How can an antibody grip a surface that is strongly charged in one place and oily right beside it? The site on this DUF2969 family protein joins a strand rich in lysine and arginine to a helix and tail that mix nonpolar and acidic side chains. Covering such a surface displaces water, which suits the nonpolar groups but is costly for any charge left without a partner.

Target sequence: MSKKNKAVEVDIIETDRHKGDQVDLEVKVKKKTIGQIQKKPGQNQVSALMSSGKKRQVKSVDEAIQAIIAEYNLHDL

Starting antibody variable domains: VH: QVQLVQSGAEVKKPGASVKVSCKASGYTFLNYAINWVRQAPGQGLEWMGEIAMNADSTYYDEKFQGRVTMTRDTSISTAYMELSRLRSDDTAVYYCARNNYKPRGSFAYWGQGTTVTVSS VL: DIQMTQSPSFLSASVGDRVTITCRASQSVNDSLAWYQQKPEKAPKRLIYKASNLDSGVPSRFSGSGSGTEFTLTISSLQPEDFATYYCQQLYLDPSTFGQGTKLEIK

Here is the predicted structure of the unmutated complex.
Amino acid sequence: MSKKNKAVEVDIIETDRHKGDQVDLEVKVKKKTIGQIQKKPGQNQVSALMSSGKKRQVKSVDEAIQAIIAEYNLHDL
Amino acid sequence: QVQLVQSGAEVKKPGASVKVSCKASGYTFLNYAINWVRQAPGQGLEWMGEIAMNADSTYYDEKFQGRVTMTRDTSISTAYMELSRLRSDDTAVYYCARNNYKPRGSFAYWGQGTTVTVSS
Amino acid sequence: DIQMTQSPSFLSASVGDRVTITCRASQSVNDSLAWYQQKPEKAPKRLIYKASNLDSGVPSRFSGSGSGTEFTLTISSLQPEDFATYYCQQLYLDPSTFGQGTKLEIK
């Protein structure tokens, strides 16, 4: 039995700017936005905006999701 | 009671590698990230990168040109920073620091520093 | 990269003085800014996080303010133990960057 490895239920929501080659997503846990993901058309890098307010550049939407979830799960008192 | 204890001083030749350890105690290791910061003699602080323990994710300053590798061993609550192809301007004190993400992440706890001297 | 510029780089002051150190960012870092104190041959010690929040155990004579691109650290009445080097750090964008430091010396 895992004692602290609960799955985090995450919703990925397209915003009004998500269309064509432009990626614009919100990441939510229980209807609370915990991060945003953006990729401009014609670019390879994906921008992940974390719940802390920090921005990170990653190589894919999947990596952005993982970065946002990982930071969301980290603790600070 | 949070402590970060680093390995001892190292003297290296140019072209060698160094691996500095940072043993954490007094908190749940997987709940925080470790950052590495160095300080050359008489100079300011320079961020090198971060390893997030819960996902084993690493983020490096690109100025280290793929020469840096950050790892961790969760069984002994220890983070590592390895810097390869050393040159004389890598001479510095190397610190590990715990990133406290809330609010807005910053480094509340620091290791004592590890002096690395690179001399020809 | 976001450059952080501190001023002054050097400050000479007397016990009891009010001291202000400024940190400017080359672009907005919102409130993702910390201040550190470092004494010779010691690791930095965090004083302020999120621009204005005093760390636990730091004397109330220290205060921080600002957001966006301009930040200040103020010591309201300088004590002998406050002579050190002070650094600001932005934690908004990788690579995280520090100011060049302000060395505060006794007059």

Every structure and every statement about binding here comes from computation, and none from experiment. Antibody residues are marked heavy or light and numbered sequentially along each chain, without a standard antibody scheme. Each candidate makes one substitution in the incumbent, the best design so far, and is compared with it.

Heavy Tyr59, in the binding loop CDR-H2, rests against target Arg56. What comes of changing heavy tyrosine 59 to glutamine?

Prediction: The substitution is predicted to diminish binding, so tyrosine stays. Glutamine still meets target Arg56, but contacts shift elsewhere: heavy Glu50 gains a salt bridge to target Lys54, while heavy Arg104 releases target Ser52. A flat aromatic ring probably supports the target arginine better than a flexible amide does.

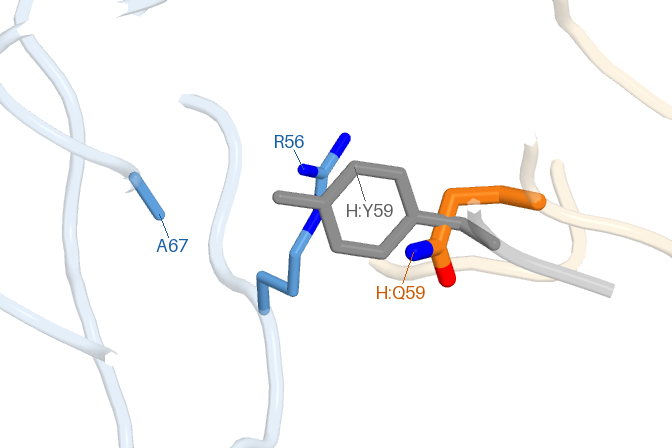
Heavy tyrosine 59 (gray) to glutamine (orange), with target Arg56 and Ala67 in blue. Throughout, dashed lines are the polar contacts of just the one model drawn; a bond that most other predictions lack is treated as absent in the text.

Heavy Arg104, in CDR-H3, lies against target Ser52 and hydrogen-bonds to its backbone. How does a candidate with heavy arginine 104 to glycine fare?

Prediction: Computed binding is about the same, and the incumbent stands. Glycine makes no lasting contact with the target. The arginine's hydrogen bond may be worth little more than the cost of immobilizing its long side chain.

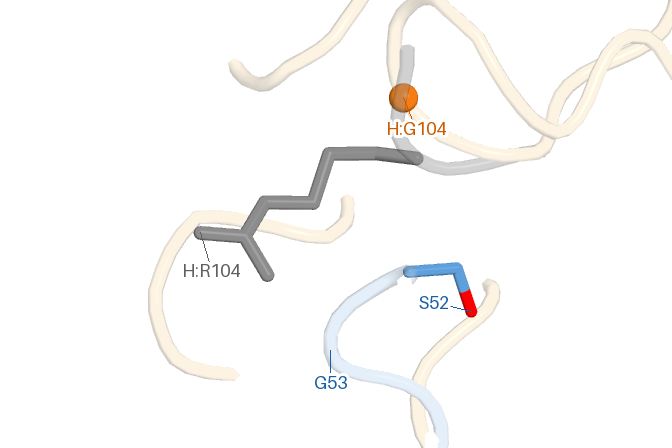
Heavy arginine 104 to glycine, beside target Ser52 and Gly53.

Heavy Leu30, in CDR-H1, only grazes target Leu74. What about heavy leucine 30 to isoleucine?

Prediction: Binding is expected to stay level, and leucine is retained. Isoleucine brushes the same target leucine just as lightly. Moving a branch point probably matters little this far toward the rim.

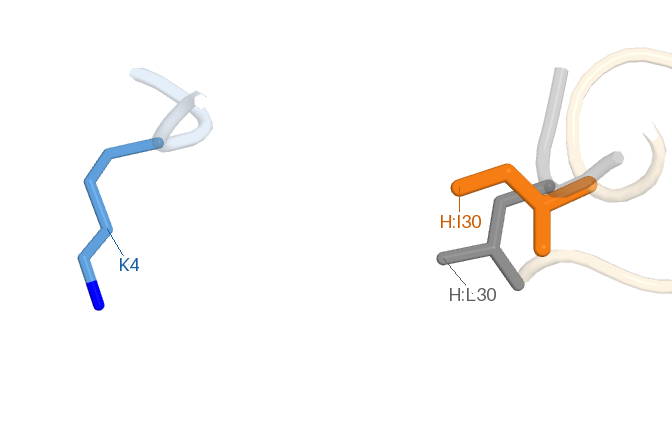
Heavy leucine 30 to isoleucine, shown with target Lys4.

Heavy Ala52, in CDR-H2, has no consistent contact with the target. What follows from heavy alanine 52 to glutamate?

Prediction: Glutamate is predicted to diminish binding and is dropped. The complex cannot be modelled reliably, so any new contacts are unknown. Although target Arg56 is nearby, so are target Ala70 and Leu74, and burying a charge beside those nonpolar groups may be costly.

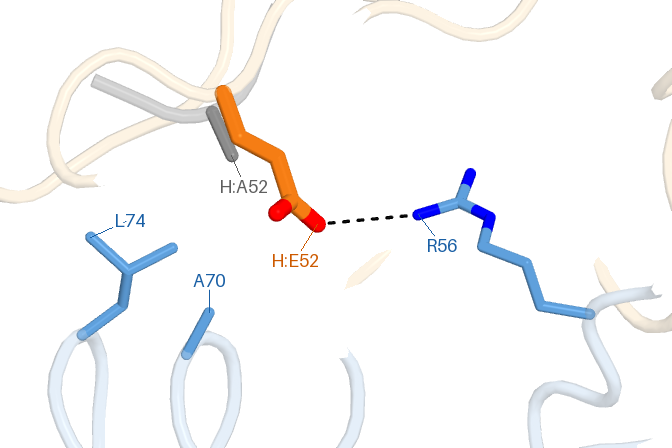
Heavy alanine 52 to glutamate, among target Arg56, Ala70 and Leu74.

Back in CDR-H3, where heavy Arg104 hydrogen-bonds to the backbone of target Ser52, what does heavy arginine 104 to threonine do?

Prediction: It leaves modelled binding essentially unchanged, and arginine remains. Threonine finds no steady partner on the target. As with glycine, the result suggests that the contact with target Ser52 is dispensable.

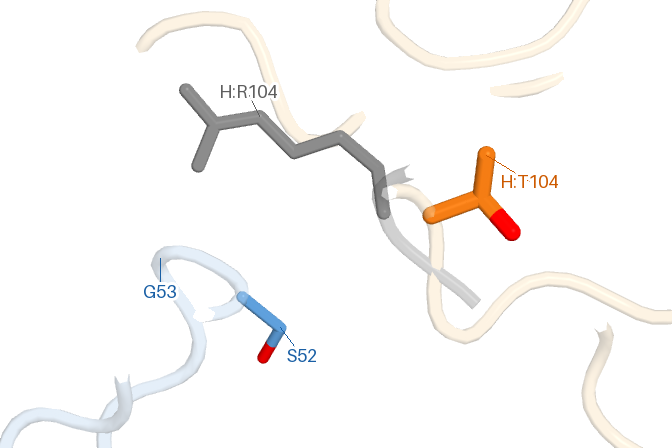
Heavy arginine 104 to threonine, near target Ser52 and Gly53.

Light Leu93, in CDR-L3, leans on target Lys55. What is the effect of light leucine 93 to arginine?

Prediction: This is predicted to diminish binding sharply, and the candidate is set aside. No trustworthy bound arrangement emerges. Leucine can lie along the hydrocarbon stem of a lysine, whereas arginine probably meets repulsion from an already positive strand.

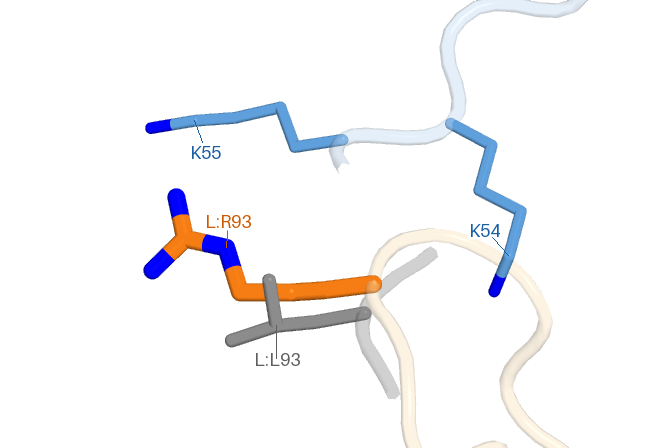
Light leucine 93 to arginine, laid onto the incumbent's pose with target Lys54 and Lys55.

Given the faint contact between heavy Leu30 and target Leu74, how does heavy leucine 30 to tyrosine compare?

Prediction: The two designs come out about even in computed binding, so the incumbent holds. The tyrosine reaches target Lys3, while heavy Tyr32 loses its packing against target Asp76. These changes may cancel, or both may be minor.

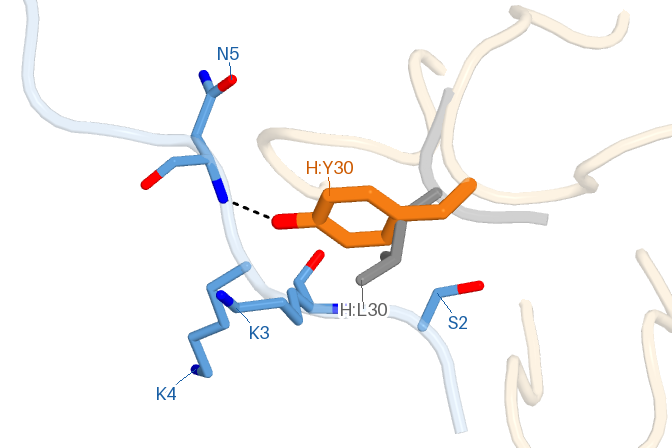
Heavy leucine 30 to tyrosine, with target Ser2, Lys3, Lys4 and Asn5.

Light Asp94, in CDR-L3, forms salt bridges with target Lys54 and Arg56. What happens with light aspartate 94 to tryptophan?

Prediction: Tryptophan is predicted to diminish binding greatly and is not kept. The antibody's placement becomes uncertain. Lost charge pairing is the likely cause, though this candidate alone cannot separate that from the added bulk.

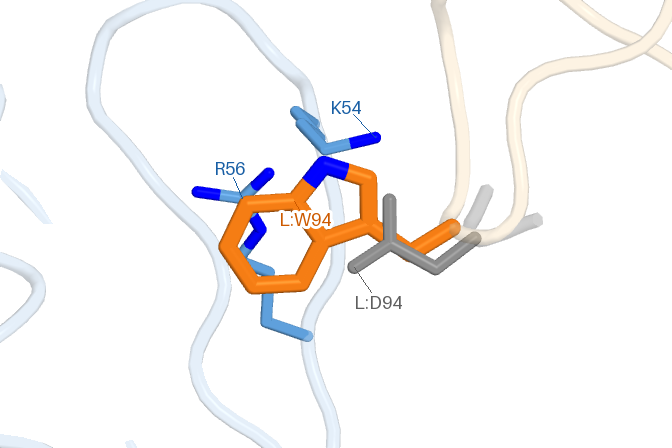
Light aspartate 94 to tryptophan, overlaid on the incumbent's pose beside target Lys54 and Arg56.

Next door, light Leu93 still sits against target Lys55. Where does light leucine 93 to tryptophan rank?

Prediction: It falls below the incumbent, as the substitution is predicted to diminish binding. The ring keeps the contact with target Lys55, light Asp94 gains a backbone hydrogen bond to that residue, and heavy Glu50 pairs with target Lys54. Only the packing of heavy Arg104 against target Ser52 is lost, so the contacts do not explain the decline.

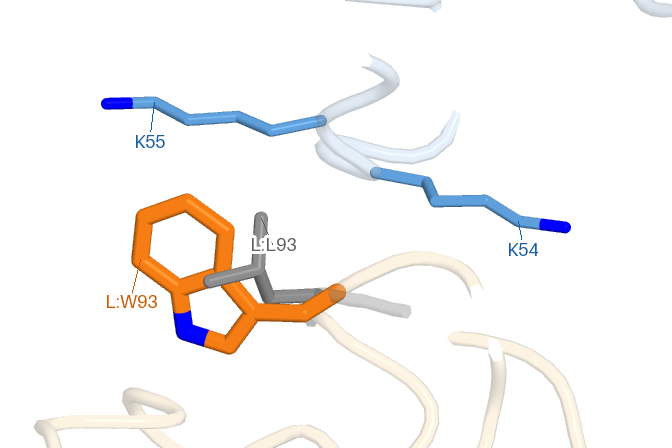
Light leucine 93 to tryptophan, next to target Lys54 and Lys55.

Heavy Asn54, in CDR-H2, touches target Ala70 and Leu74 and hydrogen-bonds to the alanine's backbone. What results from heavy asparagine 54 to lysine?

Prediction: Asparagine stays, because lysine is predicted to diminish binding. There is no dependable model of the new contacts. A short, neutral amide plausibly fits against this end of the target helix better than a long, charged side chain.

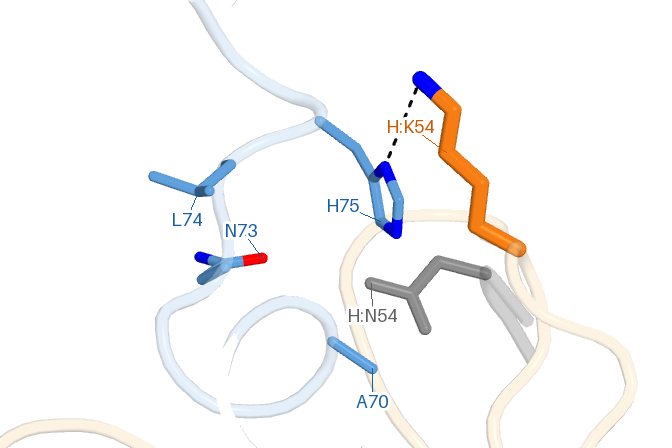
Heavy asparagine 54 to lysine, with target Ala70, Asn73, Leu74 and His75.

In the same loop, heavy Ala52 still lacks a steady target partner. How does heavy alanine 52 to isoleucine turn out?

Prediction: Isoleucine is predicted to boost binding, and this candidate becomes the incumbent. The new side chain settles against target Leu74, although heavy Asn100 no longer packs against target Asp76. It probably fills a nonpolar gap that alanine is too small to occupy and glutamate too polar to suit.

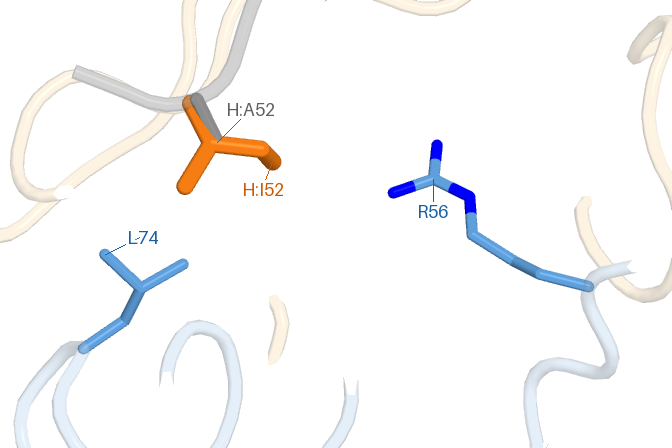
Heavy alanine 52 to isoleucine, beside target Arg56 and Leu74.

Light Leu91, in CDR-L3, makes only glancing contact with target Lys54. With heavy Ile52 now in place, what does light leucine 91 to arginine bring?

Prediction: The change is predicted to diminish binding severely and is discarded. The complex has no well-defined geometry. As at light position 93, positive charge near the target's basic strand is a likely liability, though disturbed packing within the antibody could also contribute.

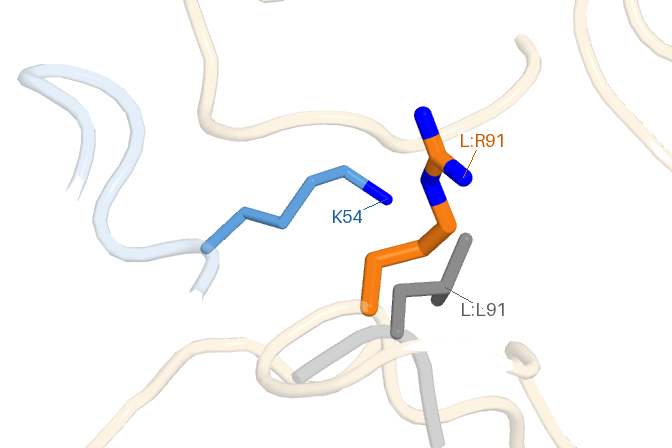
Light leucine 91 to arginine, near target Lys54.

Light Asp94 continues to pair with target Lys54 and Arg56. What if the substitution is light aspartate 94 to threonine?

Prediction: Threonine is predicted to diminish binding steeply, so aspartate remains. No reliable binding mode is found. Threonine is polar and close to aspartate in size, which points to the missing charge as the cause.

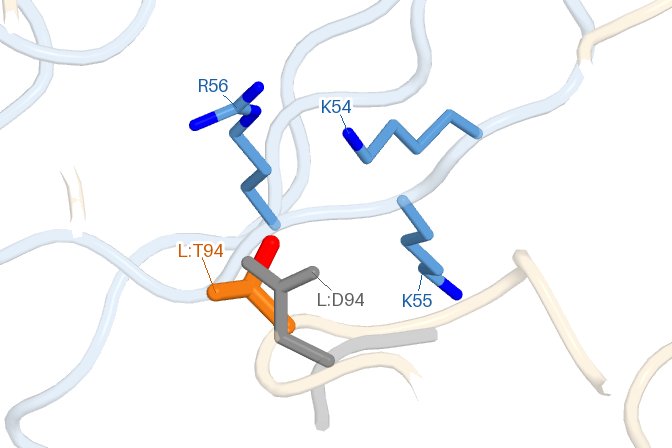
Light aspartate 94 to threonine, with target Lys54, Lys55 and Arg56.

In the current incumbent, heavy Arg104 merely skims target Ser52. How does heavy arginine 104 to glycine fare in this background?

Prediction: Again there is no appreciable change in expected binding, and arginine is kept. Glycine holds no steady target contact, and heavy Asn54 loses its hydrogen bond to the backbone of target Ala70. The arginine side chain appears to add little in either background.

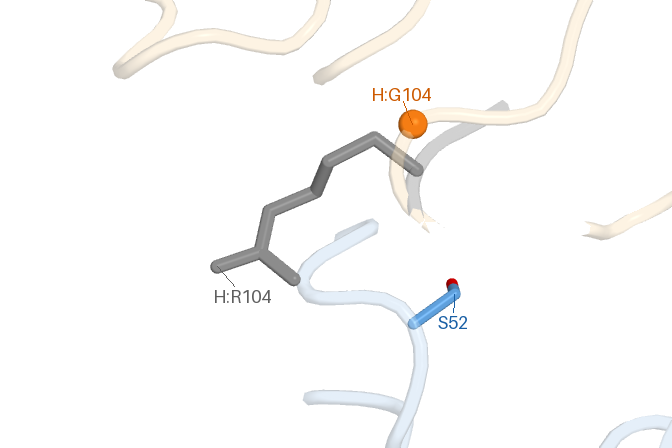
Heavy arginine 104 to glycine, shown with target Ser52.

Heavy Glu50, in CDR-H2, makes a salt bridge with target Arg56. What comes of heavy glutamate 50 to tryptophan?

Prediction: The incumbent stands, since tryptophan is predicted to diminish binding by a wide margin. The modelled complex is too uncertain to read contacts from. The substitution removes a partner for the target arginine and may also crowd the interface.

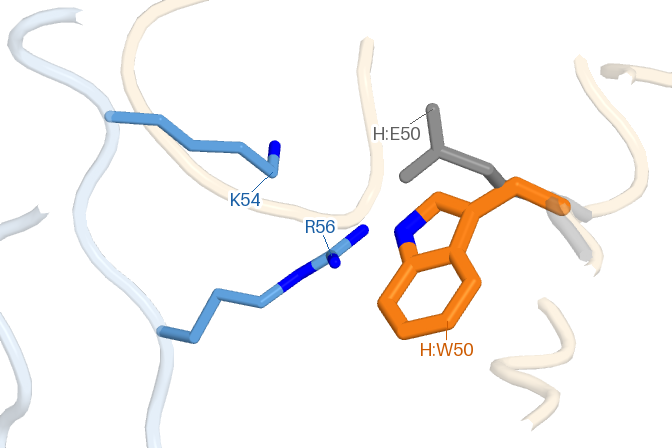
Heavy glutamate 50 to tryptophan, placed on the incumbent's pose with target Lys54 and Arg56.

Returning to the salt bridges from light Asp94 to target Lys54 and Arg56, what about light aspartate 94 to alanine?

Prediction: Alanine too is predicted to diminish binding drastically, leaves the docking uncertain, and is rejected. Bulky, polar and small neutral replacements all fare far worse than aspartate, strongly suggesting that this position depends on negative charge.

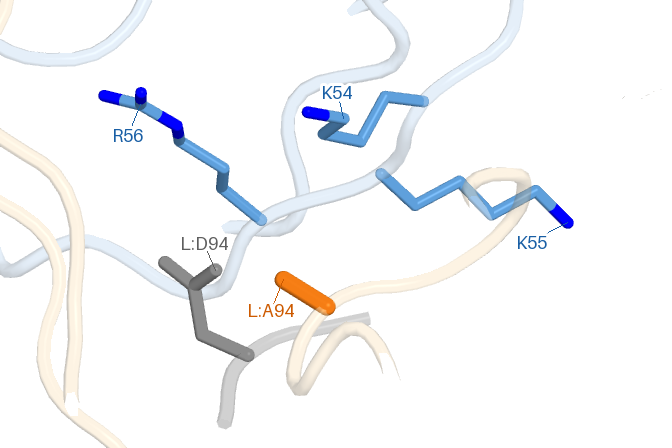
Light aspartate 94 to alanine, beside target Lys54, Lys55 and Arg56.

Light Ser32, in CDR-L1, just brushes target Ser52 and Gly53. What is the effect of light serine 32 to leucine?

Prediction: The substitution is predicted to boost binding and joins heavy Ile52 in the incumbent. Leucine presses against target Gly53 and Lys54, and heavy Tyr101 now meets that lysine too, while the hydrogen bond from heavy Asn54 to target Ala70 drops out. Leucine probably helps by covering the exposed backbone at the glycine and the nonpolar stem of the lysine.

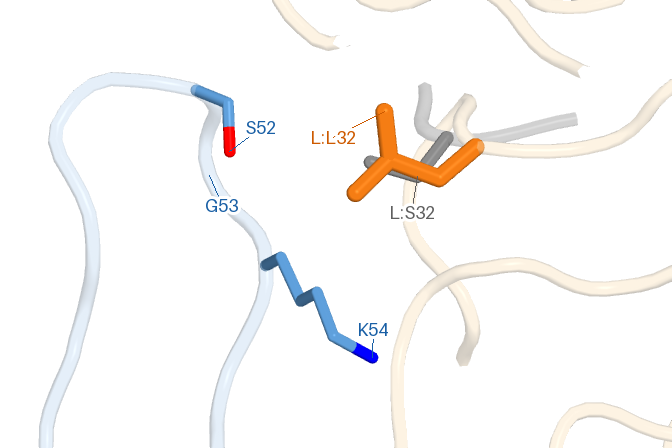
Light serine 32 to leucine, with target Ser52, Gly53 and Lys54.

Heavy Ser57, in CDR-H2, scarcely reaches target Ala70. What follows from heavy serine 57 to leucine?

Prediction: Leucine is predicted to boost binding here and is carried forward. It lies against Gln66 on the target helix. Elsewhere, heavy Tyr32 gains a hydrogen bond to target Asp76 while leaving target His75, and heavy Lys102 hydrogen-bonds to target Ser51. Fuller coverage of the helix is a likely benefit, though the distant adjustments may contribute.

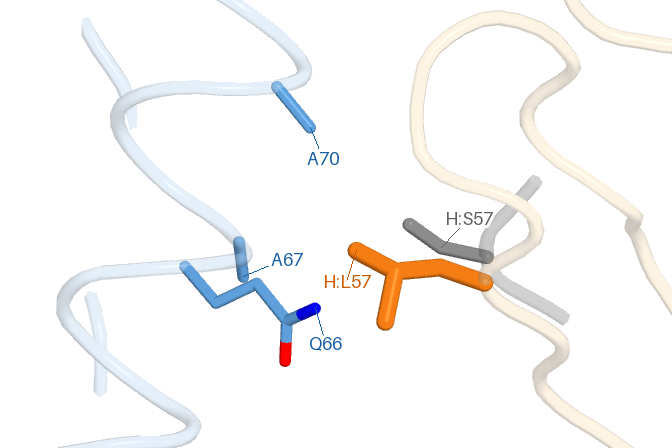
Heavy serine 57 to leucine, near target Gln66, Ala67 and Ala70.

Which design ranks highest overall? It combines heavy alanine 52 to isoleucine, light serine 32 to leucine and heavy serine 57 to leucine. Together they are predicted to boost binding greatly over the start. The interface is modelled with confidence, and it again includes the hydrogen bond from heavy Asn54 to target Ala70.

Final sequences: VH: QVQLVQSGAEVKKPGASVKVSCKASGYTFLNYAINWVRQAPGQGLEWMGEIIMNADLTYYDEKFQGRVTMTRDTSISTAYMELSRLRSDDTAVYYCARNNYKPRGSFAYWGQGTTVTVSS VL: DIQMTQSPSFLSASVGDRVTITCRASQSVNDLLAWYQQKPEKAPKRLIYKASNLDSGVPSRFSGSGSGTEFTLTISSLQPEDFATYYCQQLYLDPSTFGQGTKLEIK

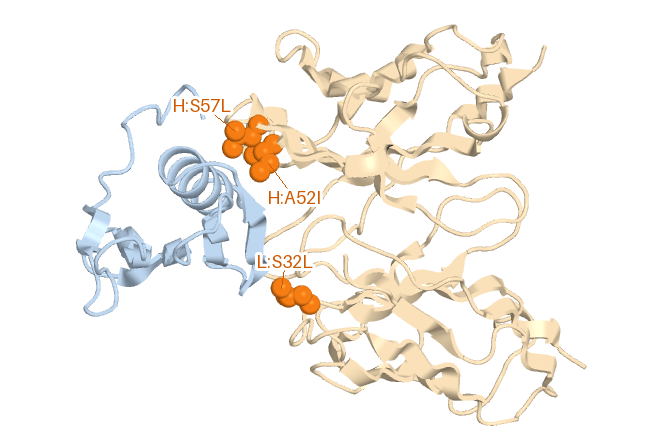
The whole final complex, with the target pale blue, the antibody pale orange and the side chains that differ from the start as orange spheres.

What, then, does this target want from a binder? The predictions favor acidic side chains facing its basic strand: light Asp94 opposite target Lys54 and Arg56, and heavy Glu50 opposite target Arg56. Around these they favor aromatic heavy Tyr59 on that arginine, light Leu93 on target Lys55, and light Leu32 over target Gly53 and Lys54. Along the helix and tail, they prefer aliphatic side chains at heavy positions 52 and 57, covering target Ala70, Leu74 and Gln66, with a short amide at heavy position 54. Backbone hydrogen bonds from light Tyr92 to target Lys55 and from heavy Asn31 to target His75 are present in both the starting and final models, though no substitution tests them.

Heavy positions 30 and 104 tolerate the replacements tried but gain nothing from them. The predictions argue against replacing either acidic anchor with a neutral residue, adding positive charge at light 91, light 93 or heavy 54, placing an acid at heavy 52, or enlarging light 93 to tryptophan. Overall, they favor keeping the charge pairs intact and filling the gaps around them with medium-sized nonpolar side chains.